Replacing side chains in a minibinder against a DUF4332 domain-containing protein

An arginine on one of the target's helices, ringed by acidic side chains of the starting binder, was the most distinctive residue of this site. The target was a DUF4332 domain-containing protein, possibly just one domain of it, and the binder was a 72-residue minibinder with two helices.

Target sequence: MTYPLSQIDGLGPLAAAKLKAQGIRTTETLLERAGTYKGRKELATTTGLCEKQILVWANIADCMRIKGMGRARAELIRAAGVATVREFALRNPTRLAQAMAEANAKRKLVRVLPSEKSVGQLIERAKKLPLKISY

Starting binder: NKELKKIRKEMRRIRREMEELWREFERQEDEILASGKVSIEEYVAFVQEFPAEYNELQEELDELEEEEVELQ

Predicted complex (target, then binder):
Amino acid sequence: MTYPLSQIDGLGPLAAAKLKAQGIRTTETLLERAGTYKGRKELATTTGLCEKQILVWANIADCMRIKGMGRARAELIRAAGVATVREFALRNPTRLAQAMAEANAKRKLVRVLPSEKSVGQLIERAKKLPLKISY
Amino acid sequence: NKELKKIRKEMRRIRREMEELWREFERQEDEILASGKVSIEEYVAFVQEFPAEYNELQEELDELEEEEVELQ
């Protein structure tokens, strides 16, 4: 799935404008350009954005490739302690669904909490994704 | 299953509406940037309006996805 940059948590309008000036308008293009260490370093140089922050945004864009993983669910997954697609793919659905419920009780990130079954389906979809981020 | 087909049809409709909102937003953004006459504050206000409508449709889509899961 592909989304506007505005759907990446923590990526503000000014950062988005800098990325757009480099031809990056979507989560898909951001992941392509920032998926490698070299790409992140080059983007940091041309945009003035922090290299570590670019990596965080690339990992969010990576998770949002998962069908059904839009902005709110991606924020919820991160609030539940999952930073990467690889980590997400290895989580136990029951335990992760509980962590997501606890995170949503505190922050109200989603209106409809994903069921354990839905979390399991998202995890299975994540396992099928080709790796796009290297370090 | 007829109920599953109905849910999936509605999900596709919502996804198309979300895509239409996004394309209209990008068209308006391109006009604003091409004009060169918009303050930074006006630009920020403009881009912040987009997520509200898009996010509301995503919430509807998430609800339908839970209904789909229950029927599988």
């Amino acid at each position: 799935m592909t989304y506007p940059l505005s759907q990446i948590d923590g990526l503000g309008p000014l950062a988005a404008a800098k990325l757009k000036a480099q031809g990056i308008r979507t989560t898909e293009t951001l992941l392509e350009r920032a998926g490698t260490y070299k790409g992140r370093k080059e983007l940091a140089t041309t945009t003035g954005l922090c290299e570590k922050q670019i990596l965080v945004w690339a990992n969010i864009a990576d998770c949002m490739r998962i069908k059904g993983m839009g902005r709110a669910r991606a924020e919820l997954i991160r609030a539940a302690g999952v930073a990467t697609v690889r980590e997400f793919a290895l989580r136990n659905p029951t335990r992760l669904a509980q962590a997501m419920a606890e995170a949503n009780a505190k922050r109200k990130l989603v209106r409809v909490l994903p069921s354990e079954k839905s979390v399991g389906q998202l995890i299975e979809r994540a396992k099928k994704l080709p790796l796009k981020i290297s370090y | 299953n007829k109920e599953l087909k109905k849910i999936r049809k509605e999900m596709r409709r919502i996804r198309r509406e979300m895509e239409e909102l996004w394309r209209e937003f990008e068209r308006q953004e391109d006009e604003i940037l091409a004009s060169g006459k918009v303050s930074i504050e006006e630009y920020v206000a403009f881009v912040q309006e987009f997520p509200a409508e898009y996010n509301e449709l995503q919430e509807e889509l998430d609800e339908l996805e839970e209904e789909e899961v229950e029927l599988q």

That arginine, target R73, met the binder's second helix, as did target R111. The first helix faced target K20, R25 and the N-terminal loop. All structures and binding effects here were computed, not measured. Each variant was built on and compared with the baseline, the best design up to that point.

The first variant, E to T at position 26 with V to T at position 69, scored far below the baseline. Binder T26 only grazed target R25, losing the glutamate's salt bridge. Binder T69 hydrogen-bonded to target S118 and Q121 where valine had packed. Either replacement could have been responsible.

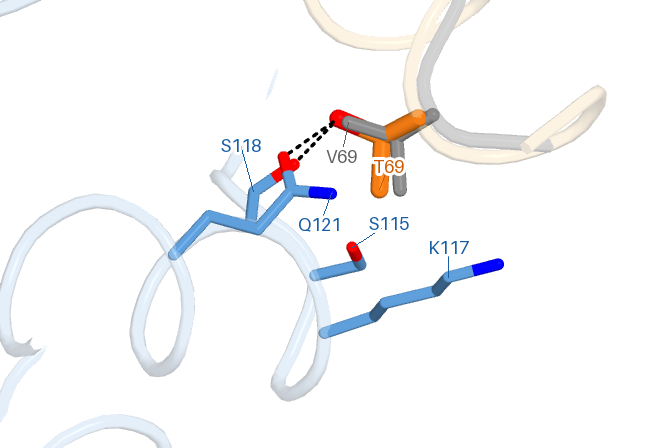
V to T at position 69 near target K117, S118 and Q121, with the old side chain gray, the new one orange and target residues blue. Only one of the repeated predictions is pictured each time, with dashes for its possible hydrogen bonds; only those that persist from model to model count as bonds in the text.

With E to R at position 56 and E to W at position 59, predicted binding was far weaker. Both glutamates had formed salt bridges with target R111. The tryptophan still packed against it, but the new arginine found no stable partner, plausibly repelled by the like charge.

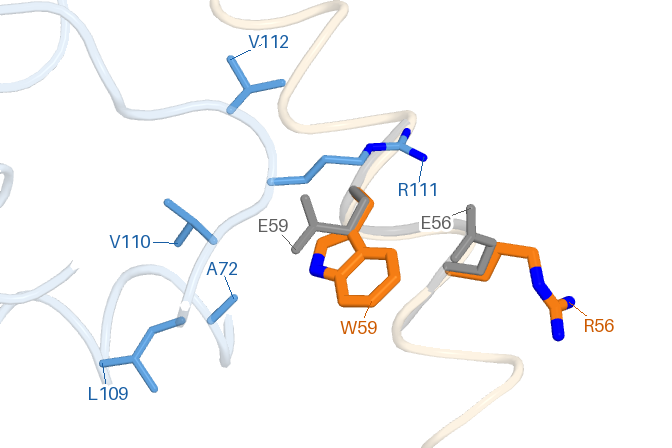
E to R at position 56 and E to W at position 59, near target R111 and V112.

W to L at position 22 and P to T at position 51 gave a much poorer predicted binder. The binder's tryptophan had covered target T2, Y3, P4 and T26, whereas leucine reached only P4. Binder T51 gained a hydrogen bond to target Q7, but binder E26 and E29 lost their salt bridges to target R25.

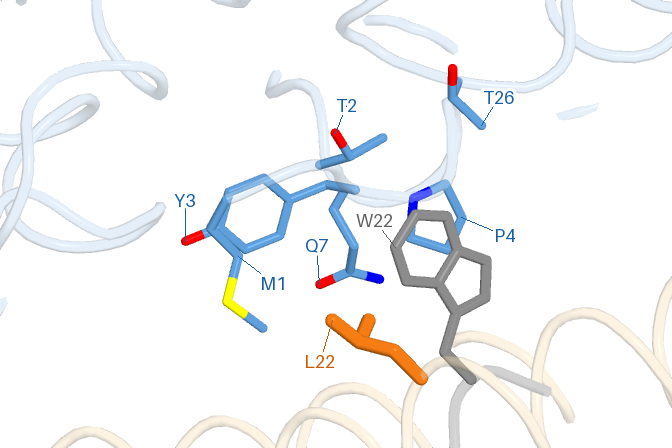
W to L at position 22, near target T2, Y3, P4 and T26.

Predicted affinity decreased sharply with E to R at position 65 and Q to Y at position 72. The original residues had formed a salt bridge with target R73 and a hydrogen bond with target Q121, respectively. The variant could not be placed reliably, so repulsion between the arginines was only a possible cause.

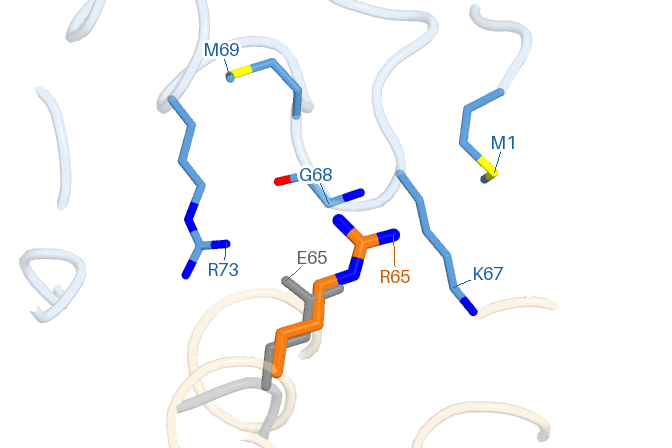
E to R at position 65, overlaid on the baseline pose near target K67 and R73.

The predicted effect of E to D at position 26 with E to L at position 56 was negative. Binder D26 kept the salt bridge to target R25 and added one to K20, but binder L56 no longer engaged target R111. Binder W22 also slipped off target T2 and Y3.

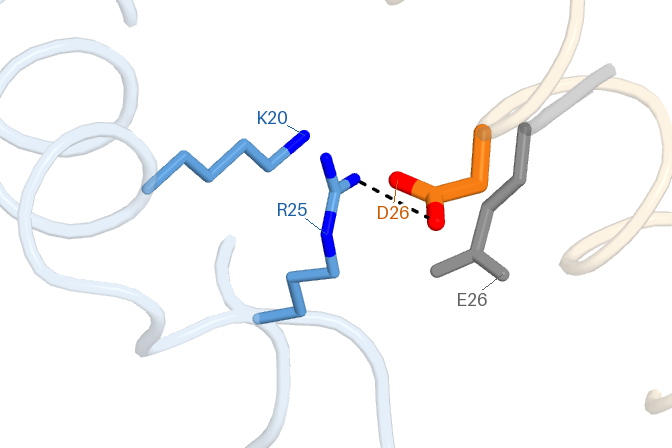
E to D at position 26, near target K20 and R25.

E to K at position 29 with E to Y at position 65 scored far below the baseline. Its binding mode was uncertain, but the replacements removed acids that had paired with target K20 and R25 on one side and R73 on the other.

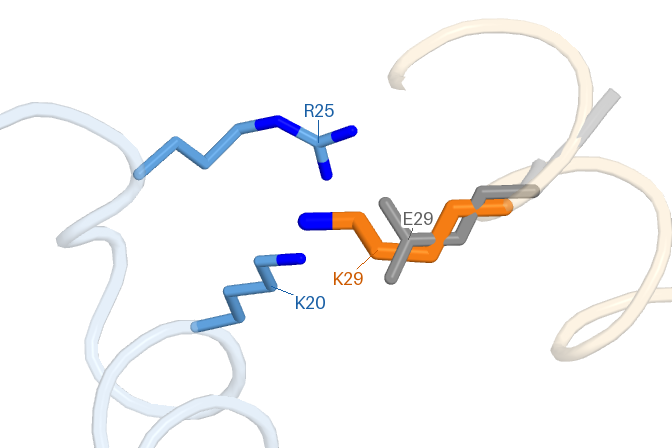
E to K at position 29, overlaid on the baseline pose near target K20 and R25.

E to K at position 29 returned alongside E to V at position 60, and predicted binding was again far weaker. No dependable pose emerged. Since binder E60 had only brushed target R111, suspicion fell on the lysine, facing the positive charges of target K20 and R25.

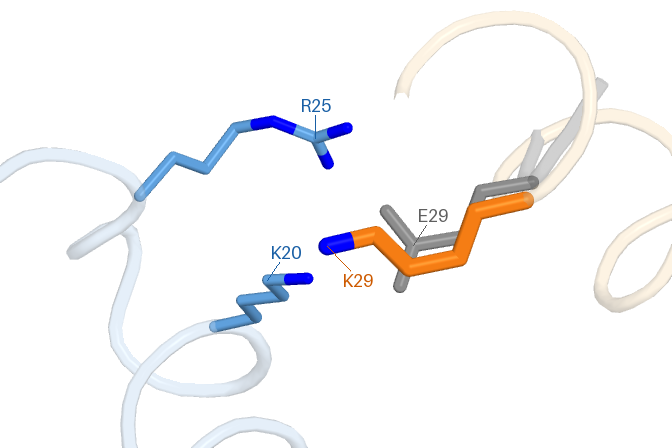
E to K at position 29, superimposed on the baseline pose beside target K20 and R25.

Y to N at position 54 with E to M at position 63 made a poorer predicted binder. The tyrosine had rested on target Y3, P4 and Q7, while asparagine offered just a hydrogen bond to Q7. Methionine largely gave up the glutamate's contact with target V112, so lost packing may have mattered at either position.

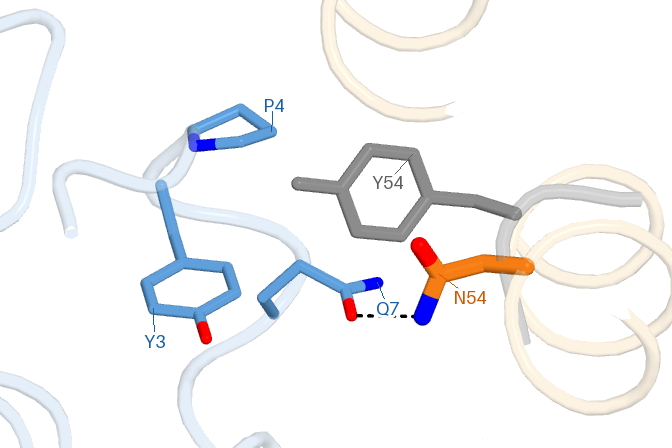
Y to N at position 54, near target Y3, P4 and Q7.

With E to D at both positions 26 and 66, predicted affinity was essentially unchanged, and neither replacement was kept. The shorter acids preserved their salt bridges to target R25 and R73, respectively, suggesting that charge mattered more than reach.

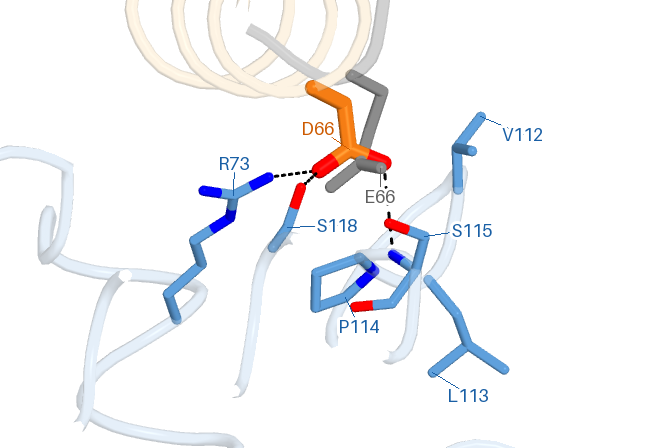
E to D at position 66, near target R73, P114, S115 and S118.

E to D at position 26 with D to L at position 30 had a strongly negative predicted effect. Binder D26 still paired with target R25, but leucine could only pack against that arginine. Because D26 had been tolerated in the preceding variant, the leucine was the likelier cause.

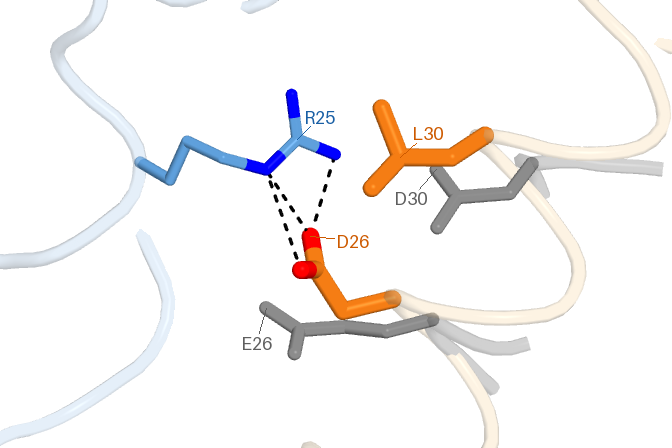
E to D at position 26 and D to L at position 30, near target R25.

Q to S at position 58 with E to D at position 65 scored above the baseline, and both were carried forward. Binder D65 retained the salt bridge to target R73, while serine dropped the glutamine's marginal contacts with target Y3 and G70. Binder E70 gained a hydrogen bond to target S115, but binder D62 lost its salt bridge to target R73, leaving no clear explanation.

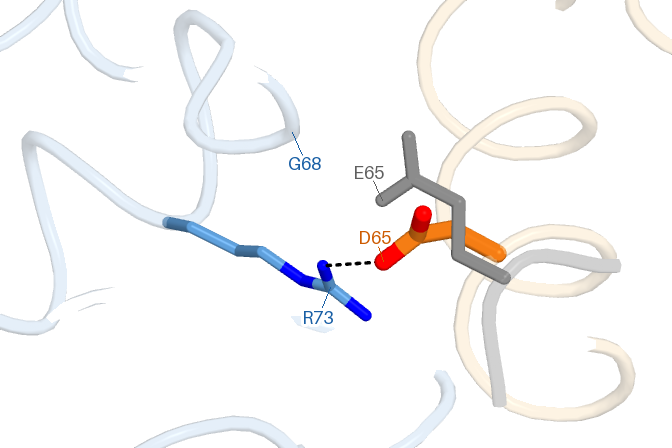
E to D at position 65, near target G68 and R73.

Predicted affinity decreased steeply with E to K at position 26 and E to D at position 59. The glutamates had paired with target R25 and with target R71 and R111, respectively. The new pose was unreliable, though charge reversal beside target R25 was a plausible culprit.

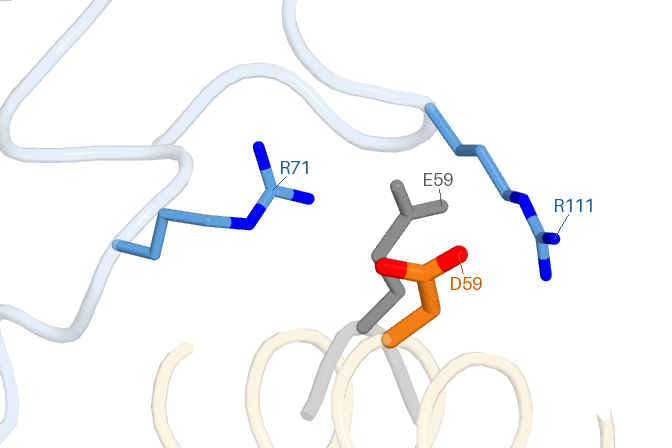
E to D at position 59, overlaid on the baseline pose near target R71 and R111.

E to L at position 29 with V to L at position 69 was a far poorer predicted binder. Binder L29 touched target K20 but could not form salt bridges with it or R25. Binder L69 kept the backbone hydrogen bond to target K117 while losing contact with Q121. Packing on target L14 also loosened.

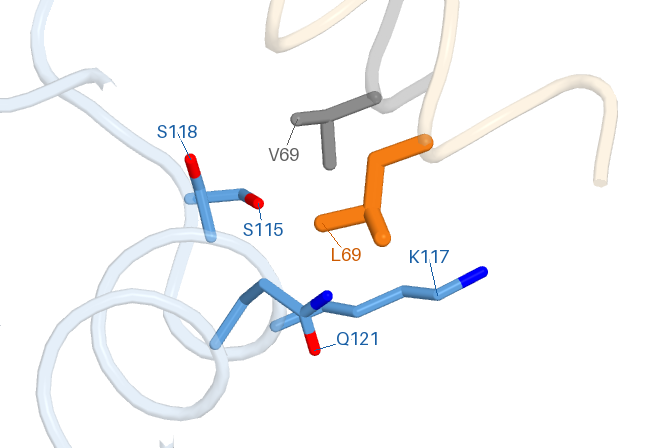
V to L at position 69, near target K117, S118 and Q121.

Predicted binding was stronger with Q to N at position 48 and E to D at position 66, and this variant became the baseline. Asparagine drew back from target P13. Aspartate held target R73, P114 and S118 but released V112 and S115, while binder R15 and M18 gained packing on target M1. The contacts did not clearly account for the gain.

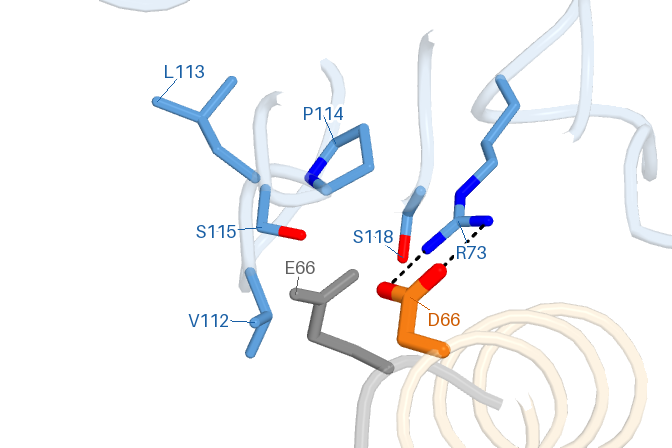
E to D at position 66, beside target R73, V112, P114, S115 and S118.

W to F at position 22 with P to K at position 51 scored level with the baseline and was not adopted. Phenylalanine kept target P4 and T26 but lost T2 and Y3. Lysine packed on target S6, where proline had merely skimmed Q7. An aromatic ring may have sufficed at position 22, or the two effects may have cancelled.

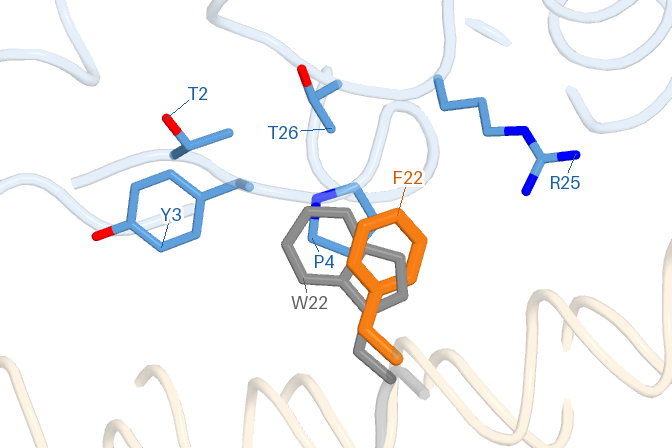
W to F at position 22, near target T2, Y3, P4 and T26.

Predicted affinity increased with P to K at position 51 and N to S at position 55, and both entered the baseline. Binder K51 packed on target S6 and made a backbone hydrogen bond to Q7. Serine kept the asparagine's hydrogen bond to target Q7 and added bonding and packing with R71. These polar links probably helped, though neither replacement was tested alone.

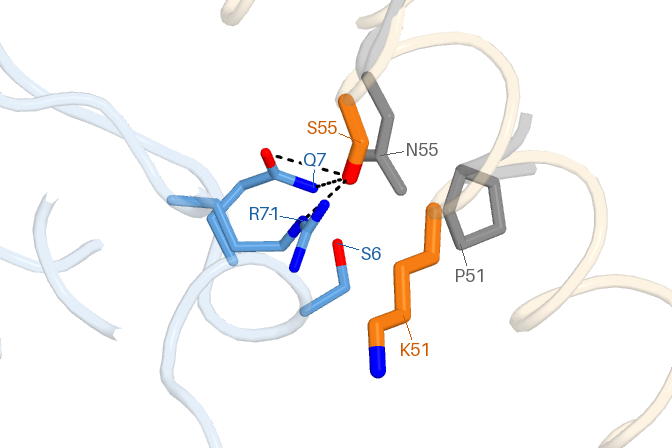
P to K at position 51 and N to S at position 55, near target S6, Q7 and R71.

L to K at position 61 with E to D at position 68 had a neutral predicted effect, so the baseline stayed. Binder K61 lost most of leucine's packing on target M1, and binder D68 lost the salt bridge to target K67. Both contacts appeared dispensable.

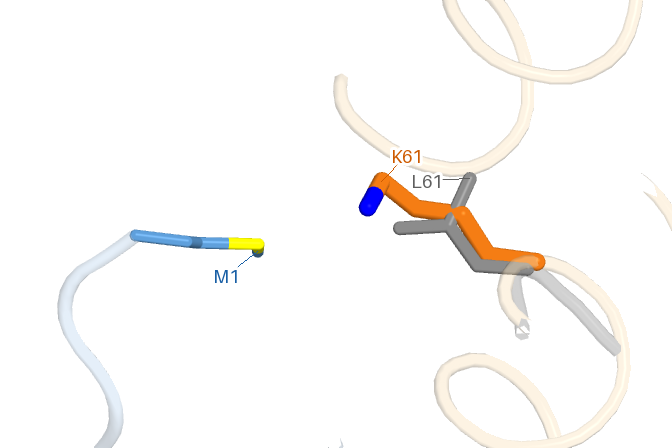
L to K at position 61, near target M1.

The best design overall therefore carried N48, K51, S55, S58, D65 and D66. It scored far above the start, with a confidently modelled interface.

Final binder: NKELKKIRKEMRRIRREMEELWREFERQEDEILASGKVSIEEYVAFVNEFKAEYSELSEELDELDDEEVELQ

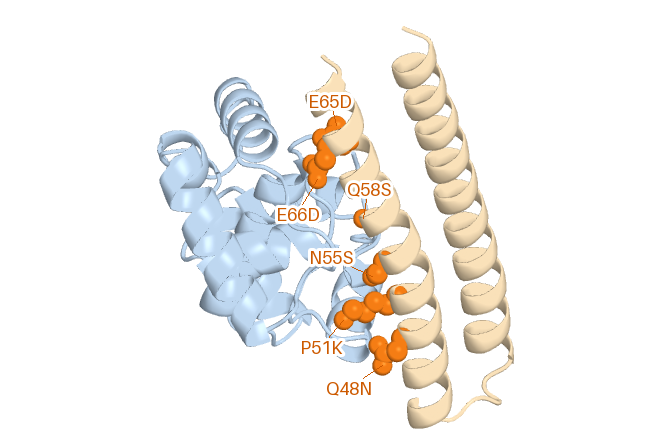
The final complex, with the target pale blue, the binder pale orange and side chains that differ from the start as orange spheres.

Since replacements came in pairs, the lessons rested on patterns. Above all, the predictions favored binder acids facing the target's basic residues: positions 26, 29 and 30 toward K20 and R25, positions 56 and 59 toward R111, position 66 toward R73, and position 65 toward R73 or, in the final model, K67 and R125. Aspartate served well at 65 and 66. Every variant that put a basic or uncharged residue at one of these positions scored lower.

The predictions also favored aromatic rings at binder positions 22 and 54 over the target's N-terminal loop, and lysine at 51 with serine at 55 beside target S6, Q7 and R71. Binder I40, V44 and V47, never varied, supplied hydrophobic cover for target P13 and L14, and V69 remained against target K117 and Q121. The changes to avoid were trading those rings for small side chains and, most of all, removing or reversing the interface's central negative charges.